Designing a minibinder against an algal SUMO

The binder covers a surface where a β-strand runs alongside an α-helix on the small ubiquitin-related modifier (SUMO) from Chlamydomonadales. The starting design is an 83-residue minibinder that lays one of its own strands against this surface. Every structure and outcome here is computed, and none rests on a binding measurement.

Target sequence: MADVKAEAKAEVINITIKTSDGEVAFKIKKSTKMSKVFAAYAQKKGVPEGHYRFVLDGARIGNDVTAAEIGLEDGDSIDAYVEQLGG

Starting binder: NREREERERRRLLEEFLDRAIPLLDKAGADNVIIIDPKGAVFIFFWLNGRTYVFVLDYSGGLTEEIVERQLRIFERRVRRAAQ

Structure prediction before any mutation:
Amino acid sequence: MADVKAEAKAEVINITIKTSDGEVAFKIKKSTKMSKVFAAYAQKKGVPEGHYRFVLDGARIGNDVTAAEIGLEDGDSIDAYVEQLGG
Amino acid sequence: NREREERERRRLLEEFLDRAIPLLDKAGADNVIIIDPKGAVFIFFWLNGRTYVFVLDYSGGLTEEIVERQLRIFERRVRRAAQ
Repeated sequence: MADVKAEAKAEVINITIKTSDGEVAFKIKKSTKMSKVFAAYAQKKGVPEGHYRFVLDGARIGNDVTAAEIGLEDGDSIDAYVEQLGG
Repeated sequence: NREREERERRRLLEEFLDRAIPLLDKAGADNVIIIDPKGAVFIFFWLNGRTYVFVLDYSGGLTEEIVERQLRIFERRVRRAAQ
């Protein structure tokens, strides 16, 4: 629906990933795969991939989807939870 | 005062990104992800089948001179990655 110009540049959206550690802001393109976003977050935190699970609007986000496919918009927040280890 | 200092830092970070992102676009990088947890900016990009991470540490402060130096380093990294 958006104009070509919107896809080319306005594709960059600002999102936030929220965890118990606080909030981290991301700039991503709507064409970015969420698995890459999650991998970048894990690397920044110094933990293995799979350490966190990510939730948007109460639903767990899969790895094989783009930001556009899950309807992410500028200003949206994703919740991140540490996968439980029994603690 | 703190708000003024944070606003100046944000402006310099934006200047860095406004000049860095076009270099990635020109090189054909994919899956560009920028993270700005306070103290550092992380830029992830995929180019020629590999993932790269560039870090601009500004925890010790940020000046125009640092931005220019970091842009030169970033450009060199992207150029090498594109080869």

At the start, the binder's Ile33 sits among the target's Phe26, Ile28, Thr32, Lys36, Val37 and Ala40, which line a groove between strand and helix. The binder's Ile34 pairs its backbone with the target's Lys27. Every mutation is made in the binder and compared with the baseline, the best design up to that point.

Trial 1. What does Val53Leu do in the binder's third strand?

Prediction: Binding is expected to stay about the same, so Val53 remains. Valine only grazes Gln43 on the target's helix, and the longer leucine gets no better hold.

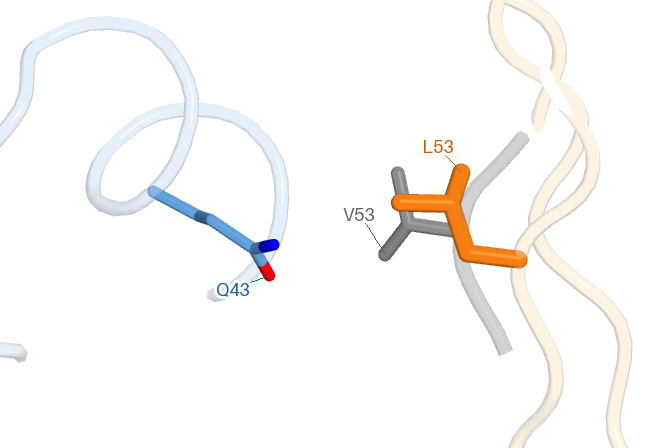
Val53Leu beside the target's Gln43, with the old side chain gray, the new one orange and target residues blue. The close-ups each come from a single predicted structure, whose polar contacts are dashed; only those that persist from model to model count as bonds in the text.

Trial 2. How does Thr51Met, in the same strand, fare?

Prediction: It is predicted to strengthen binding and joins the baseline. Threonine merely brushes the target's Lys36, whereas methionine rests against Gln43, probably helped by its length and flexibility. The binder's Ile35 also gains contact with the target's Lys44.

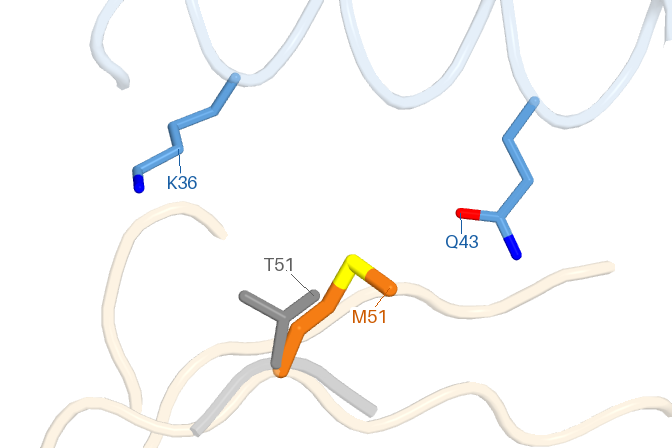
Thr51Met with the target's Lys36 and Gln43.

Trial 3. What follows from Ile33Gln in the first strand?

Prediction: This mutation is predicted to weaken binding greatly and is dropped. Isoleucine fills the groove, while the glutamine variant cannot be placed reliably on the target. A polar amide is probably costly to bury among Phe26, Ile28 and Val37.

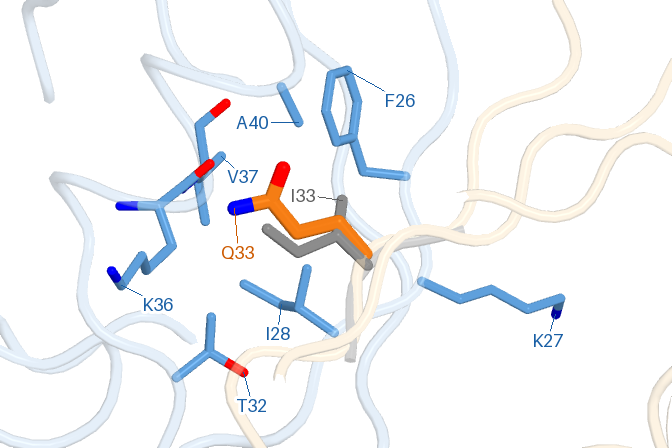
Ile33Gln, overlaid on the earlier pose, with the target's Phe26, Ile28, Val37 and Ala40.

Trial 4. What is the effect of Phe44Arg in the second strand?

Prediction: Computed binding hardly changes, and Phe44 stays. The ring lies against the target's Ala40 and Gln43. Arginine keeps the Ala40 contact and hydrogen-bonds to Gln43, so this spot seems to accept either chemistry. Elsewhere, the binder's Glu14 gains a salt bridge to the target's Lys27, while its Ile35 loses the target's Lys44.

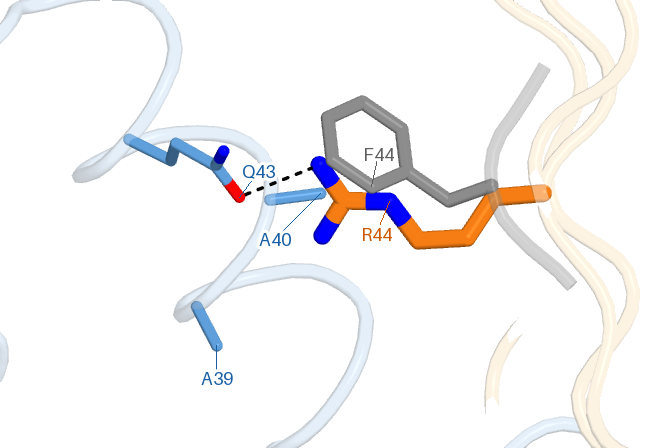
Phe44Arg with the target's Ala39, Ala40 and Gln43.

Trial 5. What happens with Ile33Val/Asp36Asn?

Prediction: The pair is predicted to strengthen binding greatly, and both mutations enter the baseline. Valine keeps the groove's hydrophobic Phe26, Ile28, Val37 and Ala40 but gives up Thr32 and Lys36. Asparagine, like aspartate, only skims the target's Ala25. The binder's Ile21 now reaches the target's Val12, and its Ala29 and Asp30 form backbone hydrogen bonds to the target's Lys29 and Ser31. The strand may seat better, but neither mutation can be credited alone.

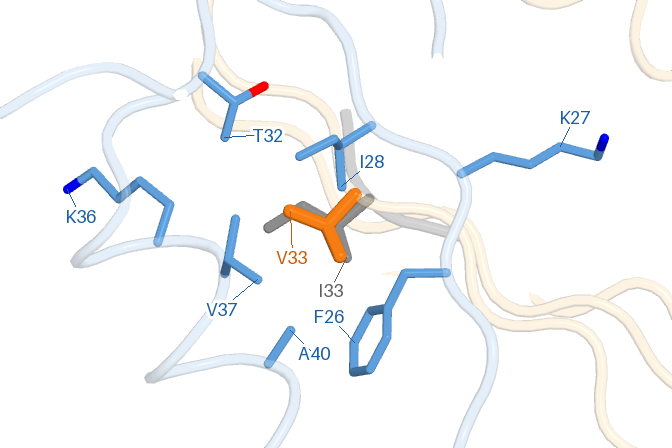
Ile33Val with the target's Phe26, Ile28, Thr32, Lys36, Val37 and Ala40.

Trial 6. How does Val41Ala/Met51Ile compare?

Prediction: Together they are predicted to weaken binding, and neither is kept. Binder position 41 has no consistent contact with the target either way. Met51 only brushes the target's Gln43 in this baseline, as does isoleucine. The binder even gains contacts with the target's Ala25 and Ala40, so the contacts do not explain the loss.

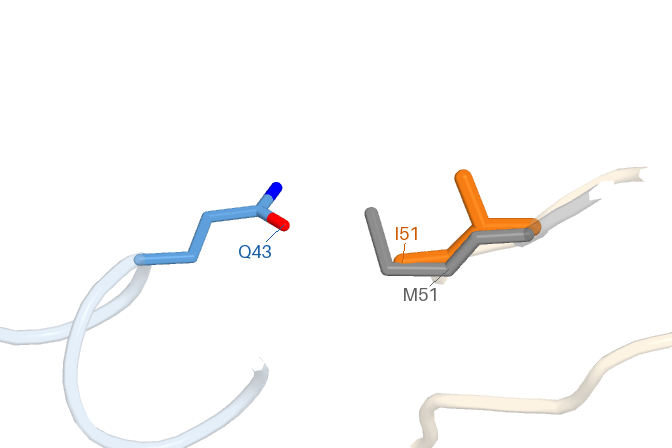
Met51Ile beside the target's Gln43.

Trial 7. What does Val33Leu do?

Prediction: A large weakening of binding is predicted, so Val33 stays. Valine nestles in the groove, but leucine leaves the binder without a dependable placement. Since isoleucine is accommodated, size and hydrophobicity are unlikely to be the problem. Shape may be: valine and isoleucine branch at the β-carbon, which suits a strand, while leucine branches farther out.

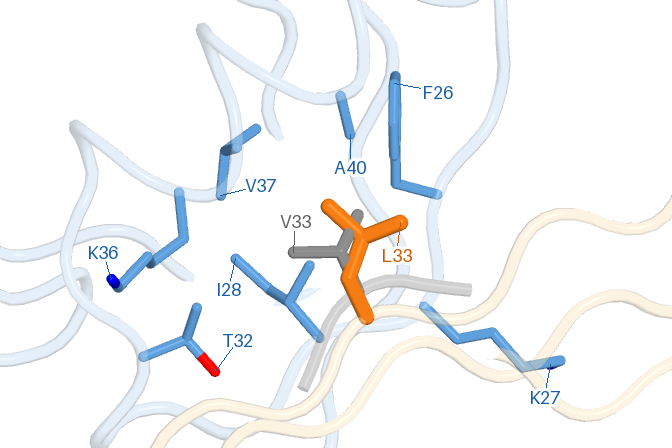
Val33Leu with the target's Phe26, Ile28, Val37 and Ala40.

Trial 8. What comes of Ile21Val in the binder's first helix?

Prediction: It is predicted to weaken binding and is set aside. Both side chains touch the target's Val12, so no lost contact accounts for the result. The smaller valine may bury less surface, and it is also less suited to a helix.

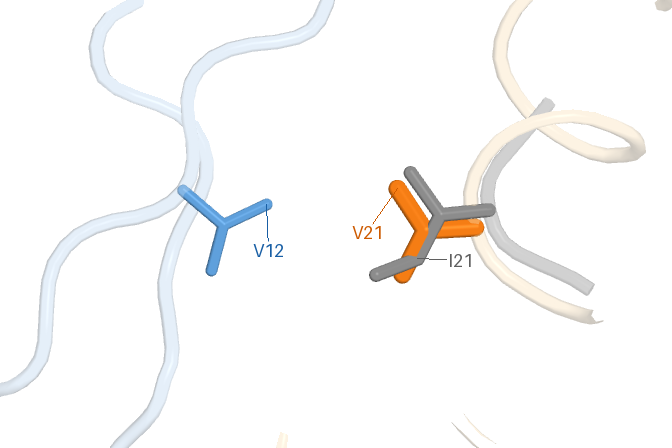
Ile21Val beside the target's Val12.

Trial 9. How does the design respond to Val32Thr?

Prediction: The mutation is predicted to weaken binding severely, and Val32 is retained. Valine lies against the target's Lys29, pairs backbones with it and makes a backbone hydrogen bond to the target's Thr32. In the variant the binder slides, leaving threonine loosely over the groove and the binder's Val33 paired with the target's Lys27. Contacts with the target's Val12 and Ser31 disappear, although the binder's Asp30 gains a salt bridge to Lys36. Threonine's hydroxyl probably suits the hydrophobic groove poorly.

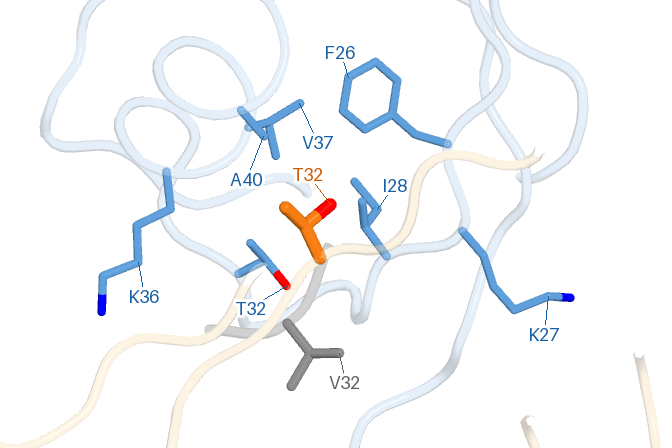
Val32Thr with the target's Phe26, Lys27, Ile28, Lys36, Val37 and Ala40.

Trial 10. What does Asp30Ser change?

Prediction: Binding is predicted to weaken, so Asp30 remains. Serine keeps the backbone hydrogen bond to the target's Ser31 but loses aspartate's backbone pairing with the target's Thr32. New contacts with the target's Ala25 and Ala40 evidently do not compensate. Losing a negative charge near a lysine-rich surface may also matter.

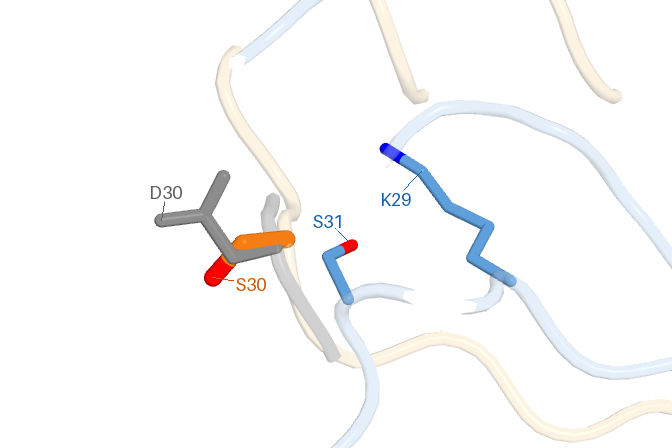
Asp30Ser with the target's Lys29 and Ser31.

Trial 11. What is the result of Val32Gly/Ile34Met?

Prediction: This pair is predicted to weaken binding sharply and is discarded. The original residues pair with and lean against the target's Lys29 and Lys27, respectively, whereas the variant has no trustworthy bound arrangement. Replacing β-branched residues with more flexible ones may loosen the strand, though their separate effects are unknown.

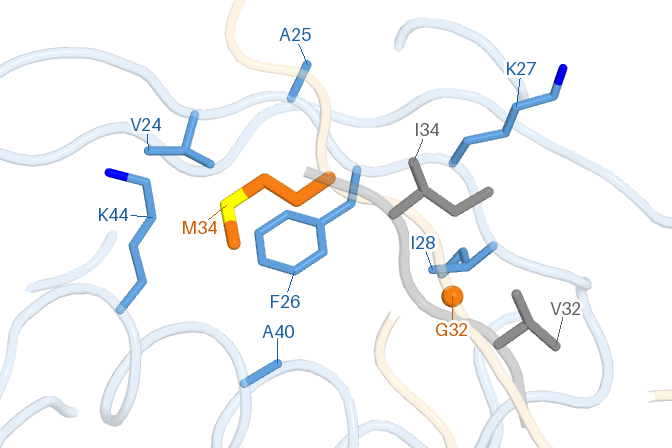
Val32Gly/Ile34Met with the target's Ala25, Phe26, Lys27 and Ile28.

Trial 12. What about Ile34Asp?

Prediction: Much weaker binding is predicted, and Ile34 stays. Isoleucine's backbone pairing and side-chain contact with the target's Lys27 give way as the binder moves. Aspartate ends up against the target's Phe26, forming a salt bridge with Lys44, and the binder's Val32 enters the groove. Contacts from the binder's Leu17, Ile21 and Ala29 are lost. The salt bridge probably cannot repay these losses and the cost of a charge against an aromatic ring.

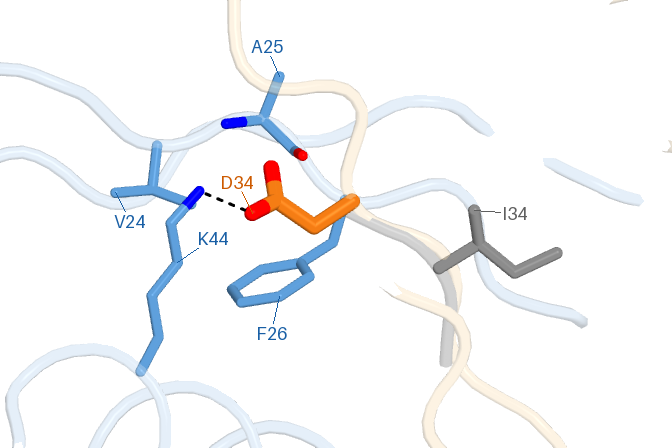
Ile34Asp with the target's Ala25, Phe26 and Lys44, the old binder overlaid on the new pose.

Trial 13. What does Asn31Leu do?

Prediction: It is predicted to strengthen binding and becomes the baseline. Asparagine touches the target's Thr32 and Lys36 and hydrogen-bonds to the backbone of Lys33. Leucine instead lies against the target's Lys29, whose long hydrocarbon stem can suit a nonpolar partner.

The binder's strand also slips by about one residue. Its Val32 takes over the groove, its Val33 pairs with the target's Lys27, and its Asp30 forms a salt bridge with Lys36, while contacts with the target's Val12 and Ser31 are lost. Trials 9 and 12 show similar movement, but here both binder positions 32 and 34 remain hydrophobic, which may explain the difference.

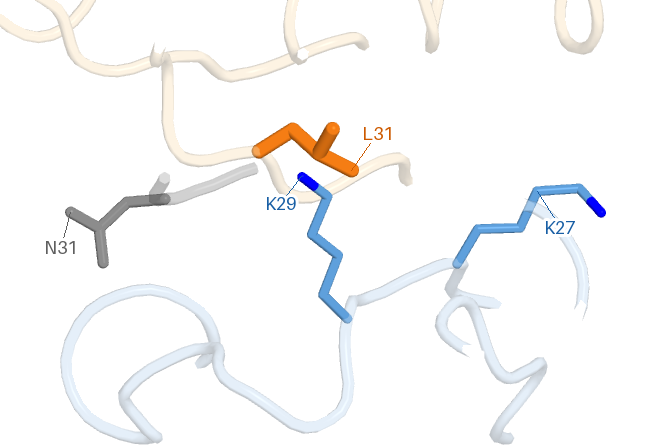
Asn31Leu with the target's Lys27 and Lys29, the old binder overlaid on the new pose.

Trial 14. How does Leu31Trp fare?

Prediction: Tryptophan is predicted to strengthen binding and is carried forward. Where leucine reaches only the target's Lys29, the indole ring also spreads over Val12, Lys27 and Ile28. Its broad face probably covers more of the nonpolar surface these residues offer.

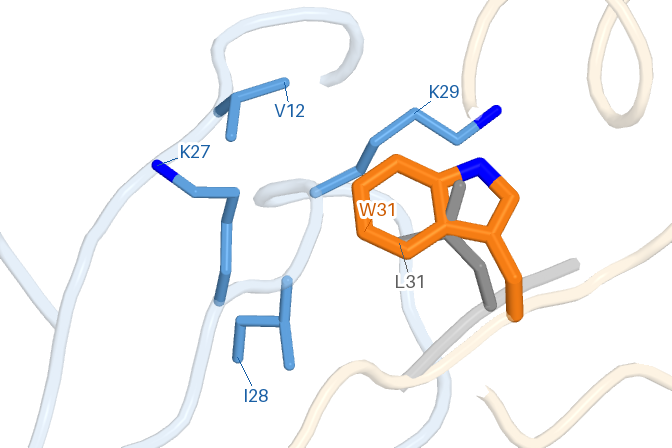
Leu31Trp with the target's Val12, Lys27, Ile28 and Lys29.

Trial 15. What is the effect of Val55Thr in the third strand?

Prediction: Expected binding is essentially unchanged, and the baseline stands. Neither residue has a lasting contact with the target. The binder's Met51 loses its hold on the target's Gln43, apparently at little cost.

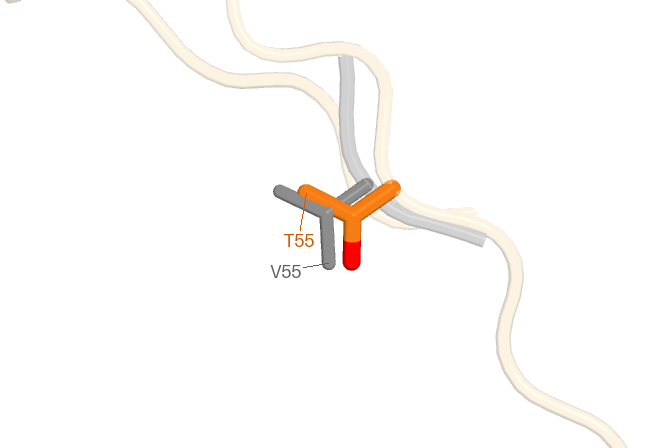
Val55Thr, with no target residue close enough to be drawn.

Trial 16. What happens with Val33Tyr?

Prediction: The mutation is predicted to weaken binding and is not kept. Like valine, tyrosine pairs backbones with the target's Lys27 and rests against it. However, the binder's Trp31 loses the target's Ile28, and its Val32 loses the target's Lys36 and Ala40. The bulky ring may unsettle its neighbors.

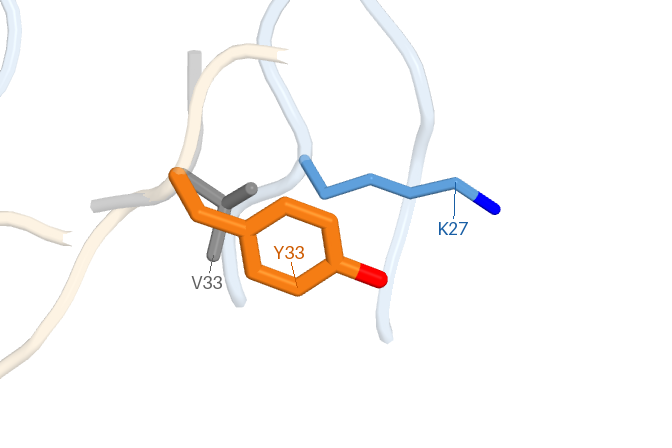
Val33Tyr beside the target's Lys27.

Trial 17. And Val33Ser?

Prediction: Serine is also predicted to weaken binding, so Val33 stays. Backbone pairing with the target's Lys27 survives, but the side-chain contact goes, as does the binder's Met51 contact with Gln43. Taken with tyrosine, this suggests a preference for a compact hydrophobic side chain.

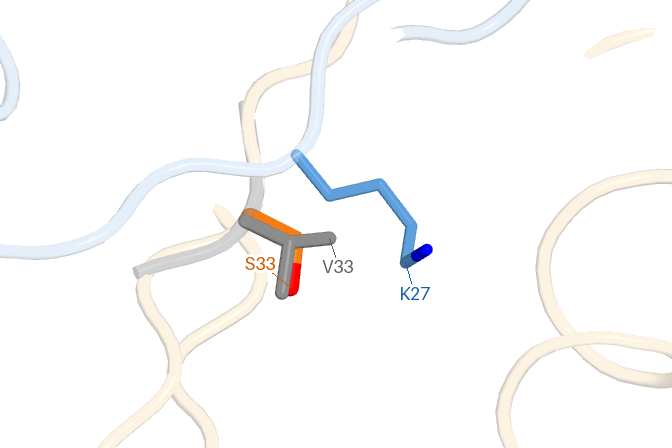
Val33Ser beside the target's Lys27.

Trial 18. What does Val32Asp do?

Prediction: It is predicted to weaken binding drastically and is dropped. Valine sits among the target's Phe26, Ile28, Lys36, Val37 and Ala40, while the aspartate variant has no reliable placement. Burying a charge in this groove is the likely obstacle.

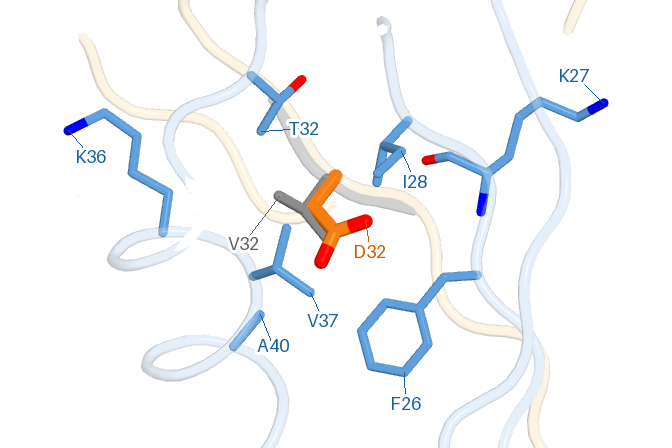
Val32Asp, overlaid on the earlier pose, with the target's Phe26, Ile28, Lys36, Val37 and Ala40.

The best design is the one from trial 14, which differs from the start by Asn31Trp/Ile33Val/Asp36Asn/Thr51Met. It is predicted to bind far more strongly, and its interface is modelled with confidence.

Final binder: NREREERERRRLLEEFLDRAIPLLDKAGADWVVIINPKGAVFIFFWLNGRMYVFVLDYSGGLTEEIVERQLRIFERRVRRAAQ

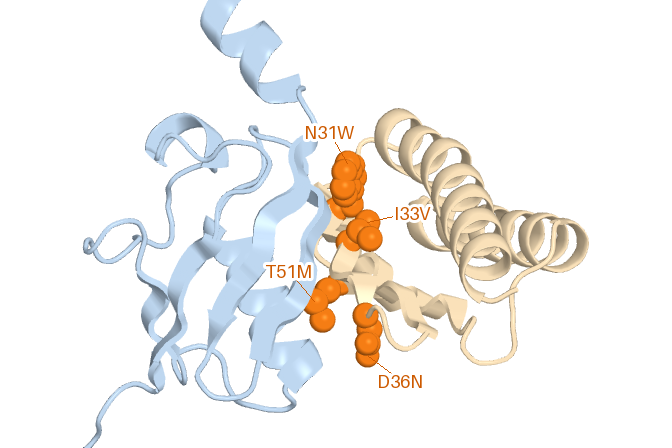
The final complex, with the target pale blue, the binder pale orange and side chains that differ from the start as orange spheres.

For this target, the predictions favor a binder strand that pairs with the target's Ala25 and Lys27 and places a β-branched hydrophobic side chain in the groove lined by Phe26, Ile28, Val37 and Ala40. In the final binder, Val32 fills that role. Beside it, a broad aromatic at position 31 covers the target's Val12 and Lys27 through Lys29, a compact valine at 33 lies against Lys27, and hydrophobic Ile34 meets Phe26, Ala40 and Lys44.

At the rim, the binder's Asp25 and Asp30 form salt bridges with the target's Lys29 and Lys36. The binder's Phe42, Phe44, Trp46 and Met51 cover the target's helix, where the predictions favor methionine over threonine at 51 and tolerate arginine at 44. They advise against polar or charged side chains at binder positions 32 and 34, glutamine or leucine in the groove, and much larger or small polar replacements for Val33.